Researcher: This site on the yeast protein YDL144C surrounds a small nonpolar patch and exposed backbone with charged side chains, many of them acidic. How does a nanobody cover it without leaving polar groups unpaired?

The target is: MSRILVIGAGGVGVITALSLWLKKESDVSLVVRSDYDRVLKHGYTIESCDYGRLEGWRPHHIYSSVEDAASAADNQGYNYIVVTTKNIIDGPVNSRVSNIIRPVLEKNKELHGPQLTTHILLVQNGIDIEKEIWAEFPREQYRYTVLSGIQLIGSTKIGSGHISQVGQDHLSCGAFDPQDAAAIQAANDFVRMYSNEGQNFVEFDPRVRYSRWKKLLYNAAINTSTALVGLDVPRCLEFGVNKKSTEIEVFHPAMREIIAIAASEGIIIEEEFITMFTEITRKKVFKPSMCVDCEKGQLMELEVILGNPIRIAKRNGVATPTLSILYNLLVLVQAKLKERKGLLKFDEKTATLVDE

The starting nanobody is: EVQLVESGGGLVKPGGSLRLSCAASGFTFSSYAAAWFRQAPGKEREFVSAISSGGRTVYADSVKGRFTISRDNAKNSLYLQMNSLRAEDTAVYYCAAKYPKTYNWGEYDYWGQGTLVTVSS

The predicted pose of the binder on its target:
Amino acid sequence: MSRILVIGAGGVGVITALSLWLKKESDVSLVVRSDYDRVLKHGYTIESCDYGRLEGWRPHHIYSSVEDAASAADNQGYNYIVVTTKNIIDGPVNSRVSNIIRPVLEKNKELHGPQLTTHILLVQNGIDIEKEIWAEFPREQYRYTVLSGIQLIGSTKIGSGHISQVGQDHLSCGAFDPQDAAAIQAANDFVRMYSNEGQNFVEFDPRVRYSRWKKLLYNAAINTSTALVGLDVPRCLEFGVNKKSTEIEVFHPAMREIIAIAASEGIIIEEEFITMFTEITRKKVFKPSMCVDCEKGQLMELEVILGNPIRIAKRNGVATPTLSILYNLLVLVQAKLKERKGLLKFDEKTATLVDE
Amino acid sequence: EVQLVESGGGLVKPGGSLRLSCAASGFTFSSYAAAWFRQAPGKEREFVSAISSGGRTVYADSVKGRFTISRDNAKNSLYLQMNSLRAEDTAVYYCAAKYPKTYNWGEYDYWGQGTLVTVSS
């Protein structure tokens, strides 16, 4: 029976833990930060389009921190670490994925040495998100694989210990290194452990990089634009000049730039997806996740969605006029959010940032 | 041994045309994405165009409508038809190939030595 640690108890993380728990093939642990005491005492209330209504639900174990999960007296080592947190690489150092998972990797190594391979599943948006893991954990010192989870789900924390899922769970899981047999096996095993016979949709993804670049068309063009202006997709499209300028002058050019960047990396994305992604939410009055995060005063996944592709574009000589404008304006929005959170201070007397 | 060998470069006047070829050997070219990059003297390498194993194409904005990438898998060859050439197209042009499942994220696996294209009056 696999021992699985799910990190992040937002809408995605809780449903991920629930799906694994319902399958009865895994020992499921969940890190529950701010809601820990509430969930310990009362459990979760979950209203799921996939799994029905549950009250008082907890996975097999809950912890208030990753450190507590790693140091638990009965911890026999985790086979999987599932990271469902937002990846804010320009945020606080303790929000870096490498720092979040380090206590578990160190404890697994202490308990088992080279005999336990730790499978790190990143259920986060963006591209090049695995590079931090490779850089921070040399493989001569650590035994691990890195897996990709692309999850399309409408699941939201609507209150302390209360989760509402209104969109069916679709998960694509694969290996970042498509030549790593252990990672491929671990991804297929996770697909099996996560699948709940017609209640959700989960599949093995043999082309993780293609899938992430393809999803980036939507994230880099639409999530970013809606976050910048605080509008849902239908409003962005209808409010444009002649009801066309948003898609013709913003969405489509941004998506074409992503396609060119991906191509400069050897990943060819079909131009038909520009139309598909423009149309998929045209009639759906809701805000994409980055827009929602911004409105909640939360930091955005700006670097993994825009910063990383722009850096690749600069390295490969790909012009990104649309993406660069979006990025630089959102850098200001992100700084505003950081200032409100006390992570950035501006000295109004000198008109300069306070260093440190 | 893997080889990519470019040919067809030369001197041409503005508004002229050239066709570049790249001959591939030592690997299963038909399974690879292929691309052209260029590098002008004193400048950084620049993406020009790419083509998938199945023939789908992508162009940099600076060349779209003027350049056409194509491939002939039976001949293990990649081509770049360059029309309406401009002075700013002067560069060494490189052929590259990538197996989409290679671990070295984002870099093309194989590169040619380049062929010089000079556009001047």
């Amino acid at each position: 029976m696999s021992r699985i640690l799910v990190i992040g108890a937002g809408g995605v993380g809780v449903i991920t833990a629930l799906s694994l728990w319902l399958k009865k093939e895994s020992d499921v642990s969940l890190v529950v930060r701010s809601d820990y005491d509430r969930v310990l005492k009362h459990g979760y209330t979950i209203e799921s389009c996939d799994y029905g209504r549950l009250e008082g639900w907890r996975p097999h174990h809950i912890y208030s921190s990753v450190e507590d999960a790693a140091s638990a007296a009965d911890n026999q080592g985790y086979n999987y670490i599932v990271v469902t947190t937002k990846n804010i690489i320009d945020g606080p150092v303790n929000s870096r994925v490498s720092n979040i998972i380090r206590p578990v990797l160190e404890k697994n190594k202490e308990l088992h040495g080279p005999q336990l391979t730790t499978h790190i599943l990143l259920v986060q948006n963006g591209i090049d998100i695995e590079k931090e893991i490779w850089a921070e954990f040399p493989r001569e010192q650590y035994r691990y694989t890195v897996l990709s989870g692309i999850q399309l789900i409408g699941s939201t924390k609507i209150g302390s210990g209360h989760i509402s899922q209104v969109g069916q769970d679709h998960l694509s899981c694969g290996a970042f290194d498509p030549q790593d047999a252990a990672a491929i096996q671990a991804a297929n095993d996770f697909v099996r452990m996560y699948s709940n016979e017609g209640q959700n949709f989960v599949e093995f993804d043999p082309r993780v990089r293609y899938s992430r670049w393809k999803k980036l068309l939507y994230n880099a063009a639409i999530n970013t634009s809606t976050a910048l202006v605080g509008l849902d997709v239908p409003r962005c499209l209808e409010f444009g000049v002649n009801k066309k300028s948003t898609e013709i002058e913003v969405f489509h050019p941004a998506m074409r730039e992503i396609i060119a960047i991906a191509a400069s990396e050897g990943i060819i994305i079909e131009e038909e997806f520009i139309t598909m992604f423009t149309e998929i939410t045209r009639k759906k009055v809701f805000k994409p996740s980055m827009c929602v995060d911004c409105e909640k005063g939360q930091l955005m996944e700006l670097e993994v969605i825009l910063g990383n592709p722009i850096r690749i574009a600069k390295r490969n000589g790909v012009a990104t006029p649309t993406l660069s404008i979006l990025y630089n304006l959102l850098v200001l929005v992100q700084a505003k959010l950081k200032e409100r959170k006390g992570l950035l201070k501006f000295d109004e007397k000198t008109a300069t940032l306070v260093d440190e | 041994e893997v080889q990519l060998v470019e040919s067809g470069g030369g001197l041409v006047k503005p508004g002229g045309s050239l066709r570049l070829s790249c001959a591939a050997s030592g690997f299963t070219f038909s399974s690879y994405a292929a691309a052209w990059f260029r590098q002008a003297p004193g400048k950084e390498r620049e993406f020009v165009s790419a083509i998938s194993s199945g023939g789908r194409t992508v162009y940099a904005d600076s060349v779209k409508g003027r350049f056409t990438i194509s491939r002939d898998n039976a001949k293990n060859s990649l081509y770049l038809q360059m029309n309406s050439l401009r002075a700013e197209d002067t560069a060494v042009y490189y052929c590259a190939a990538k197996y989409p499942k290679t671990y070295n994220w984002g870099e093309y696996d194989y590169w040619g030595q380049g062929t010089l294209v000079t556009v001047s009056s």

Modeller: Every structure and outcome here comes from prediction, not measurement. Initially, binder F47 and V58 cover the patch around target A263, Y108 lies along target S264 to G266, and R56 forms salt bridges with target E270 and E272. Each mutant is built from and compared with the reference, the best design so far.

Researcher: What does K101R+E107Q do in CDR3?

Modeller: Binder K101 grazes target P178 and Q179, while E107 has no steady partner. The mutant ranks about level, so the reference stays. R101 brushes target P178, P206 and R207, and Q107 brushes E265 and R315, probably too lightly to matter.

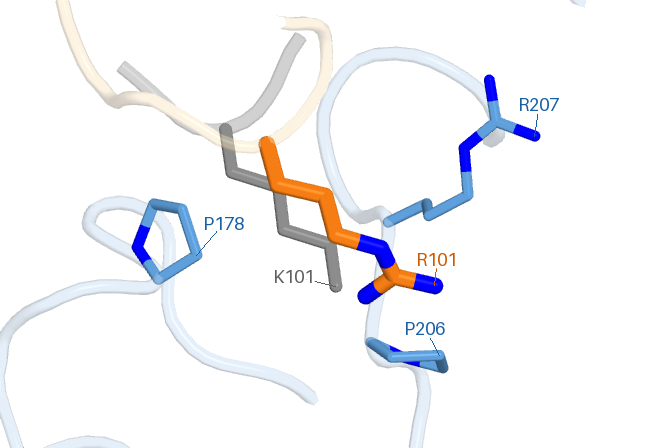
K101R is shown near target P178, P206 and R207, with the old side chain gray, the new one orange and target residues blue. The close-ups each come from a single predicted structure, whose polar contacts are dashed; the text counts only contacts that most of the models share.

Researcher: And S52Y+T102Q+G106H?

Modeller: In CDR2, S52 rests against target I268. In CDR3, T102 skims target Q179, and G106 skims R209, S264 and E265. This mutant scores far below the reference. Its placement is uncertain, so crowding by three larger side chains is only a guess.

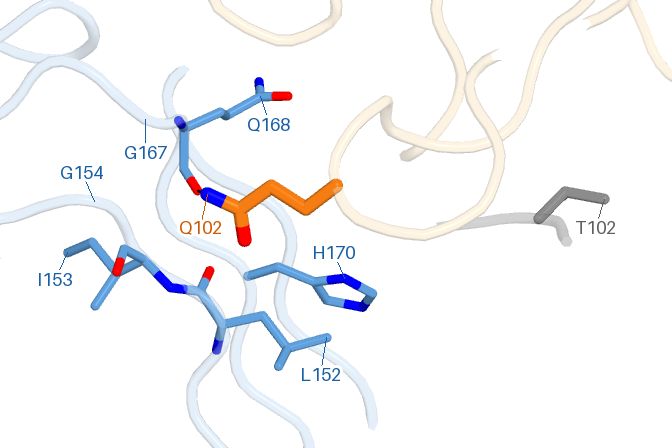
T102Q is shown with the old binder overlaid on the new pose, near target L152, I153, Q168 and H170.

Researcher: How about K101Y+E107Q?

Modeller: Again, binder K101 only grazes target P178 and Q179, and E107 lacks a partner. Predicted binding is weaker, and no reliable pose emerges. Since Q107 is tolerated alongside R101, tyrosine at 101 looks responsible, perhaps through lost positive charge.

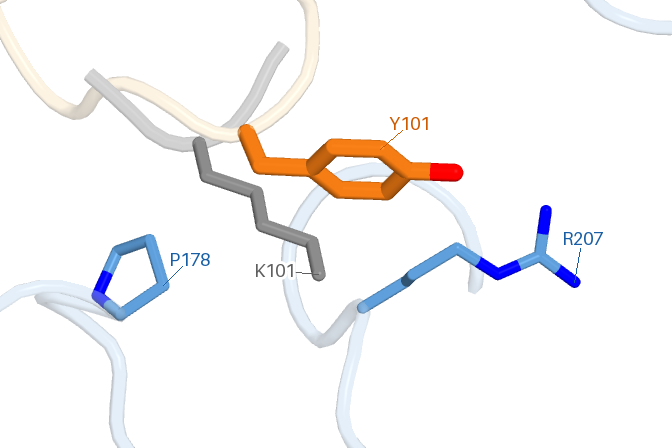
K101Y appears beside target P178 and R207.

Researcher: What happens with S52I+Y103I+G106H?

Modeller: Binder S52 meets target I268, Y103 in CDR3 lies against target W134 and D177, and G106 makes only glancing contacts. The calculation strongly disfavors this mutant and gives no dependable pose. Losing the aromatic ring or enlarging residue 52 could be costly, but the effects cannot be separated.

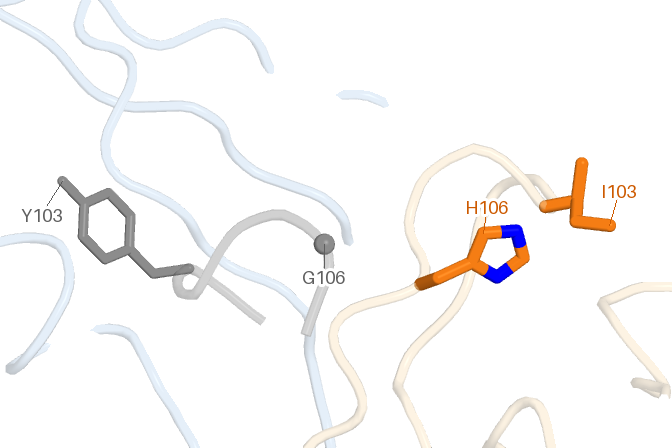
Y103I+G106H is shown with the old binder overlaid on the new pose and no target residue close enough to draw.

Researcher: What about S31D+W105R+E107Q?

Modeller: Neither S31 in CDR1 nor E107 holds a contact, while W105 in CDR3 brushes target E130, W134, R209 and E265. The mutant ranks far higher and becomes the reference. D31 has no steady partner, R105 grazes target K131, and Q107 grazes E265 and R315, which hardly explains the gain. A more positive CDR3 may suit this acidic site, though no single substitution can take the credit.

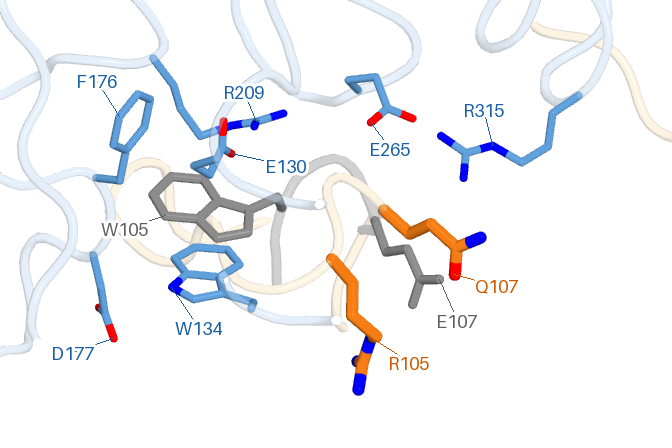
W105R+E107Q is shown among target E130, W134, R209, E265 and R315.

Researcher: How does G106H+Y108W fare?

Modeller: Binder G106 skims target R209, E265 and R315. Y108, also in CDR3, covers target S264 to G266 and hydrogen-bonds to the backbone of A263 and G266. The pair is predicted to destabilize the complex and is dropped. H106 finds no lasting partner, and W108 bonds to the target's S264 backbone instead. Binder E46 and K98 lose contacts and R56 nears the like-charged target R207, which may outweigh new polar links elsewhere.

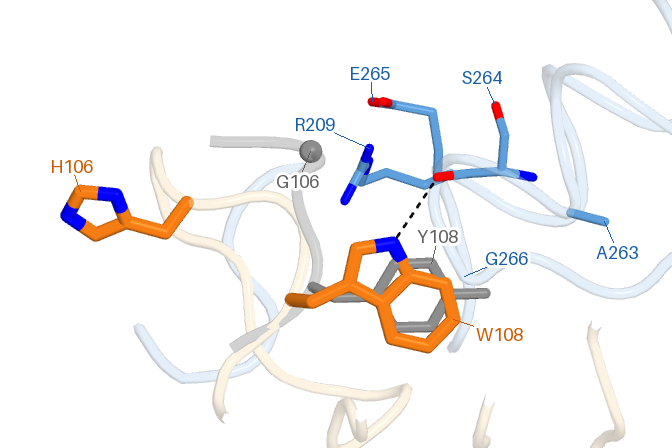
G106H+Y108W appears with target R209 and A263 to G266.

Researcher: And D31S+R105H?

Modeller: Binder D31 has no steady contact, and R105 just reaches target K131. This scores slightly below the reference, so D31 and R105 stay. H105 sits more fully against target K131 and W134, but the charge lost at either binder position may matter more.

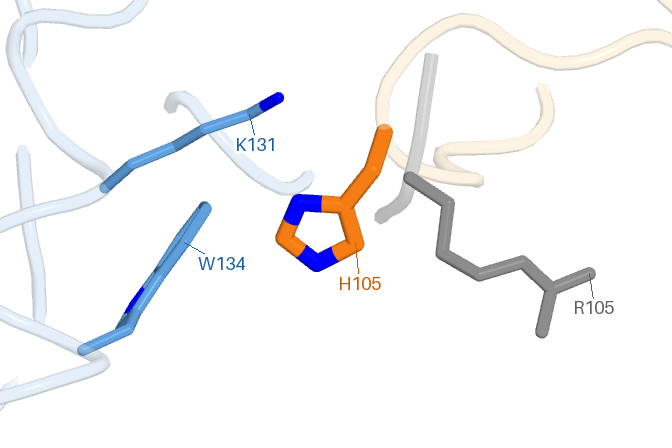
R105H is shown beside target K131 and W134.

Researcher: What comes of A33V+G106Y?

Modeller: A33 in CDR1 grazes target G266, and G106 lightly meets R209, E265 and R315. The mutant ranks lower. V33 settles against target G266 and I268, while Y106 hydrogen-bonds to target D128 and E130. However, binder F37 loses target S264 and Y103 loses R209, suggesting that the added bulk displaces existing contacts.

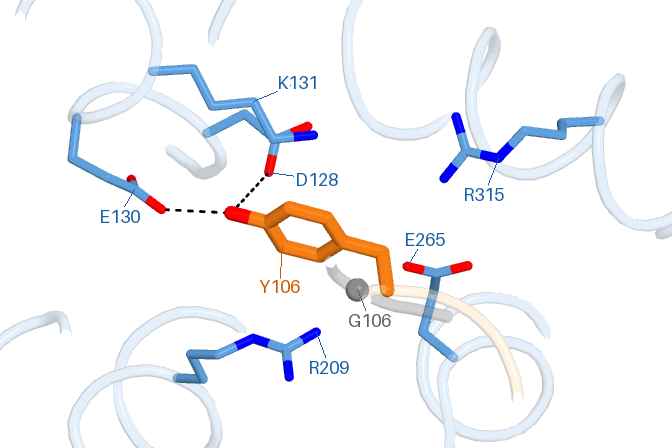
G106Y is shown among target D128, E130, K131, R209, E265 and R315.

Researcher: What about D61E+Y99N+Y108W?

Modeller: Framework D61 and CDR3 Y99 have no regular target partners, and Y108 lies on target S264 to G266 with its bonds to the backbone. Predicted binding is stronger, and all three substitutions enter the reference. W108 covers the same stretch and bonds to the S264 backbone. Binder A50 gains target A263 and K64 forms a salt bridge with E271, though K98 loses G266. The broad indole may suit this exposed backbone, but W108 also occurs in a lower-ranked mutant, so its companions could matter as much.

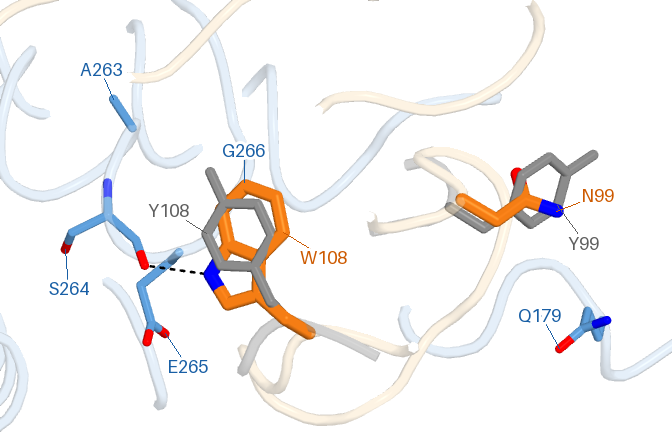
Y99N+Y108W appears with target Q179 and A263 to G266.

Researcher: How does V58I+N104K+R105W compare?

Modeller: V58 in CDR2 nestles against target I259, A263 and I268. In CDR3, N104 lacks a steady partner and R105 now rests on target W134. The calculation disfavors the combination. I58 additionally reaches target E271, K104 grazes R209, and W105 lies against K131 and W134. Placing a nonpolar group by a carboxylate, or lysine by arginine, could explain the cost.

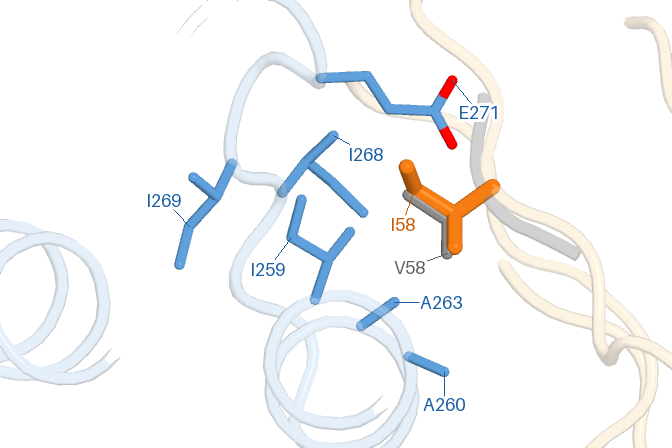
V58I is shown among target I259, A263, I268 and E271.

Researcher: And G106H alone?

Modeller: Binder G106 only skims target R209 and E265. The ranking is essentially unchanged, and glycine stays. Yet H106 hydrogen-bonds to target D128, E265 and R315, and neighbouring loop residues gain bonds too. The cost of stripping water from these polar groups may cancel the benefit.

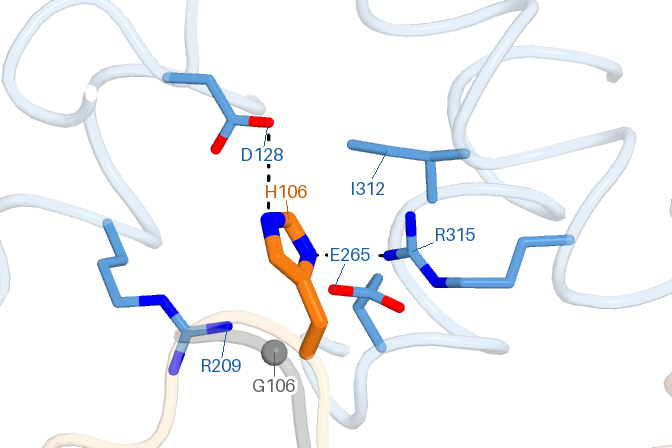
G106H appears with target D128, R209, E265, I312 and R315.

Researcher: What does R105W+G106H give?

Modeller: Binder R105 leans on target W134, with G106 close to R209 and E265. This mutant scores about even with the reference, which is retained. H106 makes the same hydrogen bonds, and W105 contacts target K131 and W134. Tryptophan at 105 thus seems tolerable here, so its removal need not explain the earlier large gain.

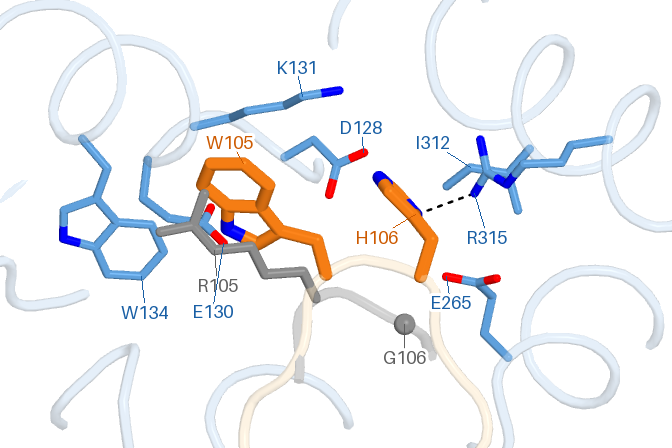
R105W+G106H is shown near target D128, K131, W134, E265 and R315.

Researcher: And A33V alone?

Modeller: Binder A33 makes only glancing contact with target G266. The substitution is predicted to stabilize the complex and joins the reference. V33 fits against target G266 and I268, although binder A50 loses A263. The extra methyl groups probably fill a small nonpolar gap. That points to tyrosine as the liability in A33V+G106Y, though the background differs.

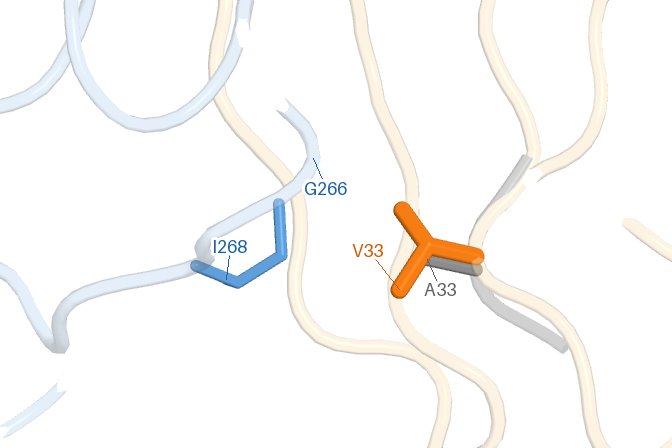
A33V is shown beside target G266 and I268.

Researcher: What happens with V33A+N104R+R105W?

Modeller: Binder V33 sits against target G266 and I268, N104 has no lasting contact, and R105 brushes target K131, W134 and E265. The mutant ranks lower. A33 no longer reaches I268, R104 finds no steady partner, and W105 rests on target W134. Losing valine's packing is a likely cause, and a positive residue at 104 may contribute.

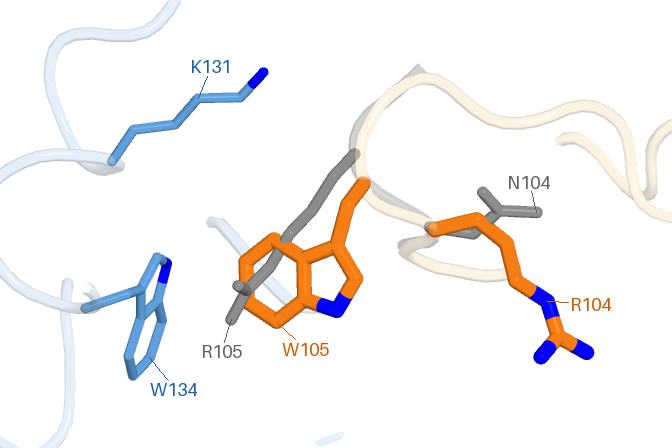
N104R+R105W appears with target K131 and W134.

Researcher: Which design is best overall?

Modeller: The one carrying S31D+A33V+D61E+Y99N+W105R+E107Q+Y108W ranks far higher than the start and has a confidently predicted interface.

Its sequence is: EVQLVESGGGLVKPGGSLRLSCAASGFTFSDYVAAWFRQAPGKEREFVSAISSGGRTVYAESVKGRFTISRDNAKNSLYLQMNSLRAEDTAVYYCAAKNPKTYNRGQWDYWGQGTLVTVSS

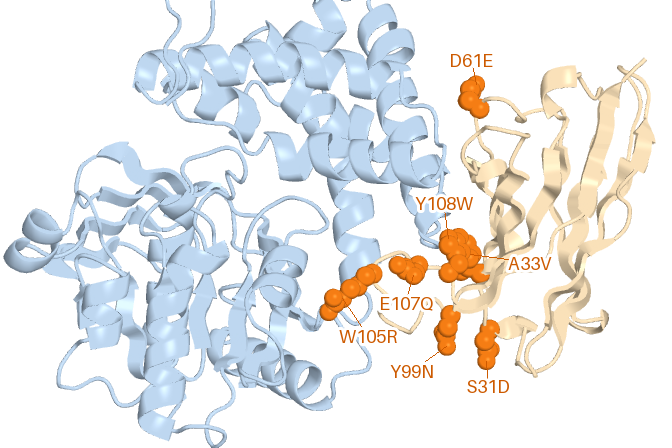
The whole final complex is shown with the target pale blue, the binder pale orange and side chains that differ from the start as orange spheres.

Researcher: So what does this target want from a binder?

Modeller: The predictions favor close coverage of target A263 to I268, using aromatic binder residues F37, F47 and W108 and compact V33, S52 and V58. Only V33 has its benefit isolated. Binder F47 also pairs its backbone with target N316 and G317. At the rim, positive R56 and K64 meet target E272 and E271, while Y103 supplies both a ring for packing and hydrogen bonds to target E130 and W134.

The calculation also favors D31, R105 and Q107 as a set, and E61 and N99 together with W108. It disfavors combinations that enlarge 52 or 58, remove the ring at 103, put tyrosine at 101 or 106, or make 104 positive. Glycine suffices at 106, where histidine's extra hydrogen bonds bring no predicted gain.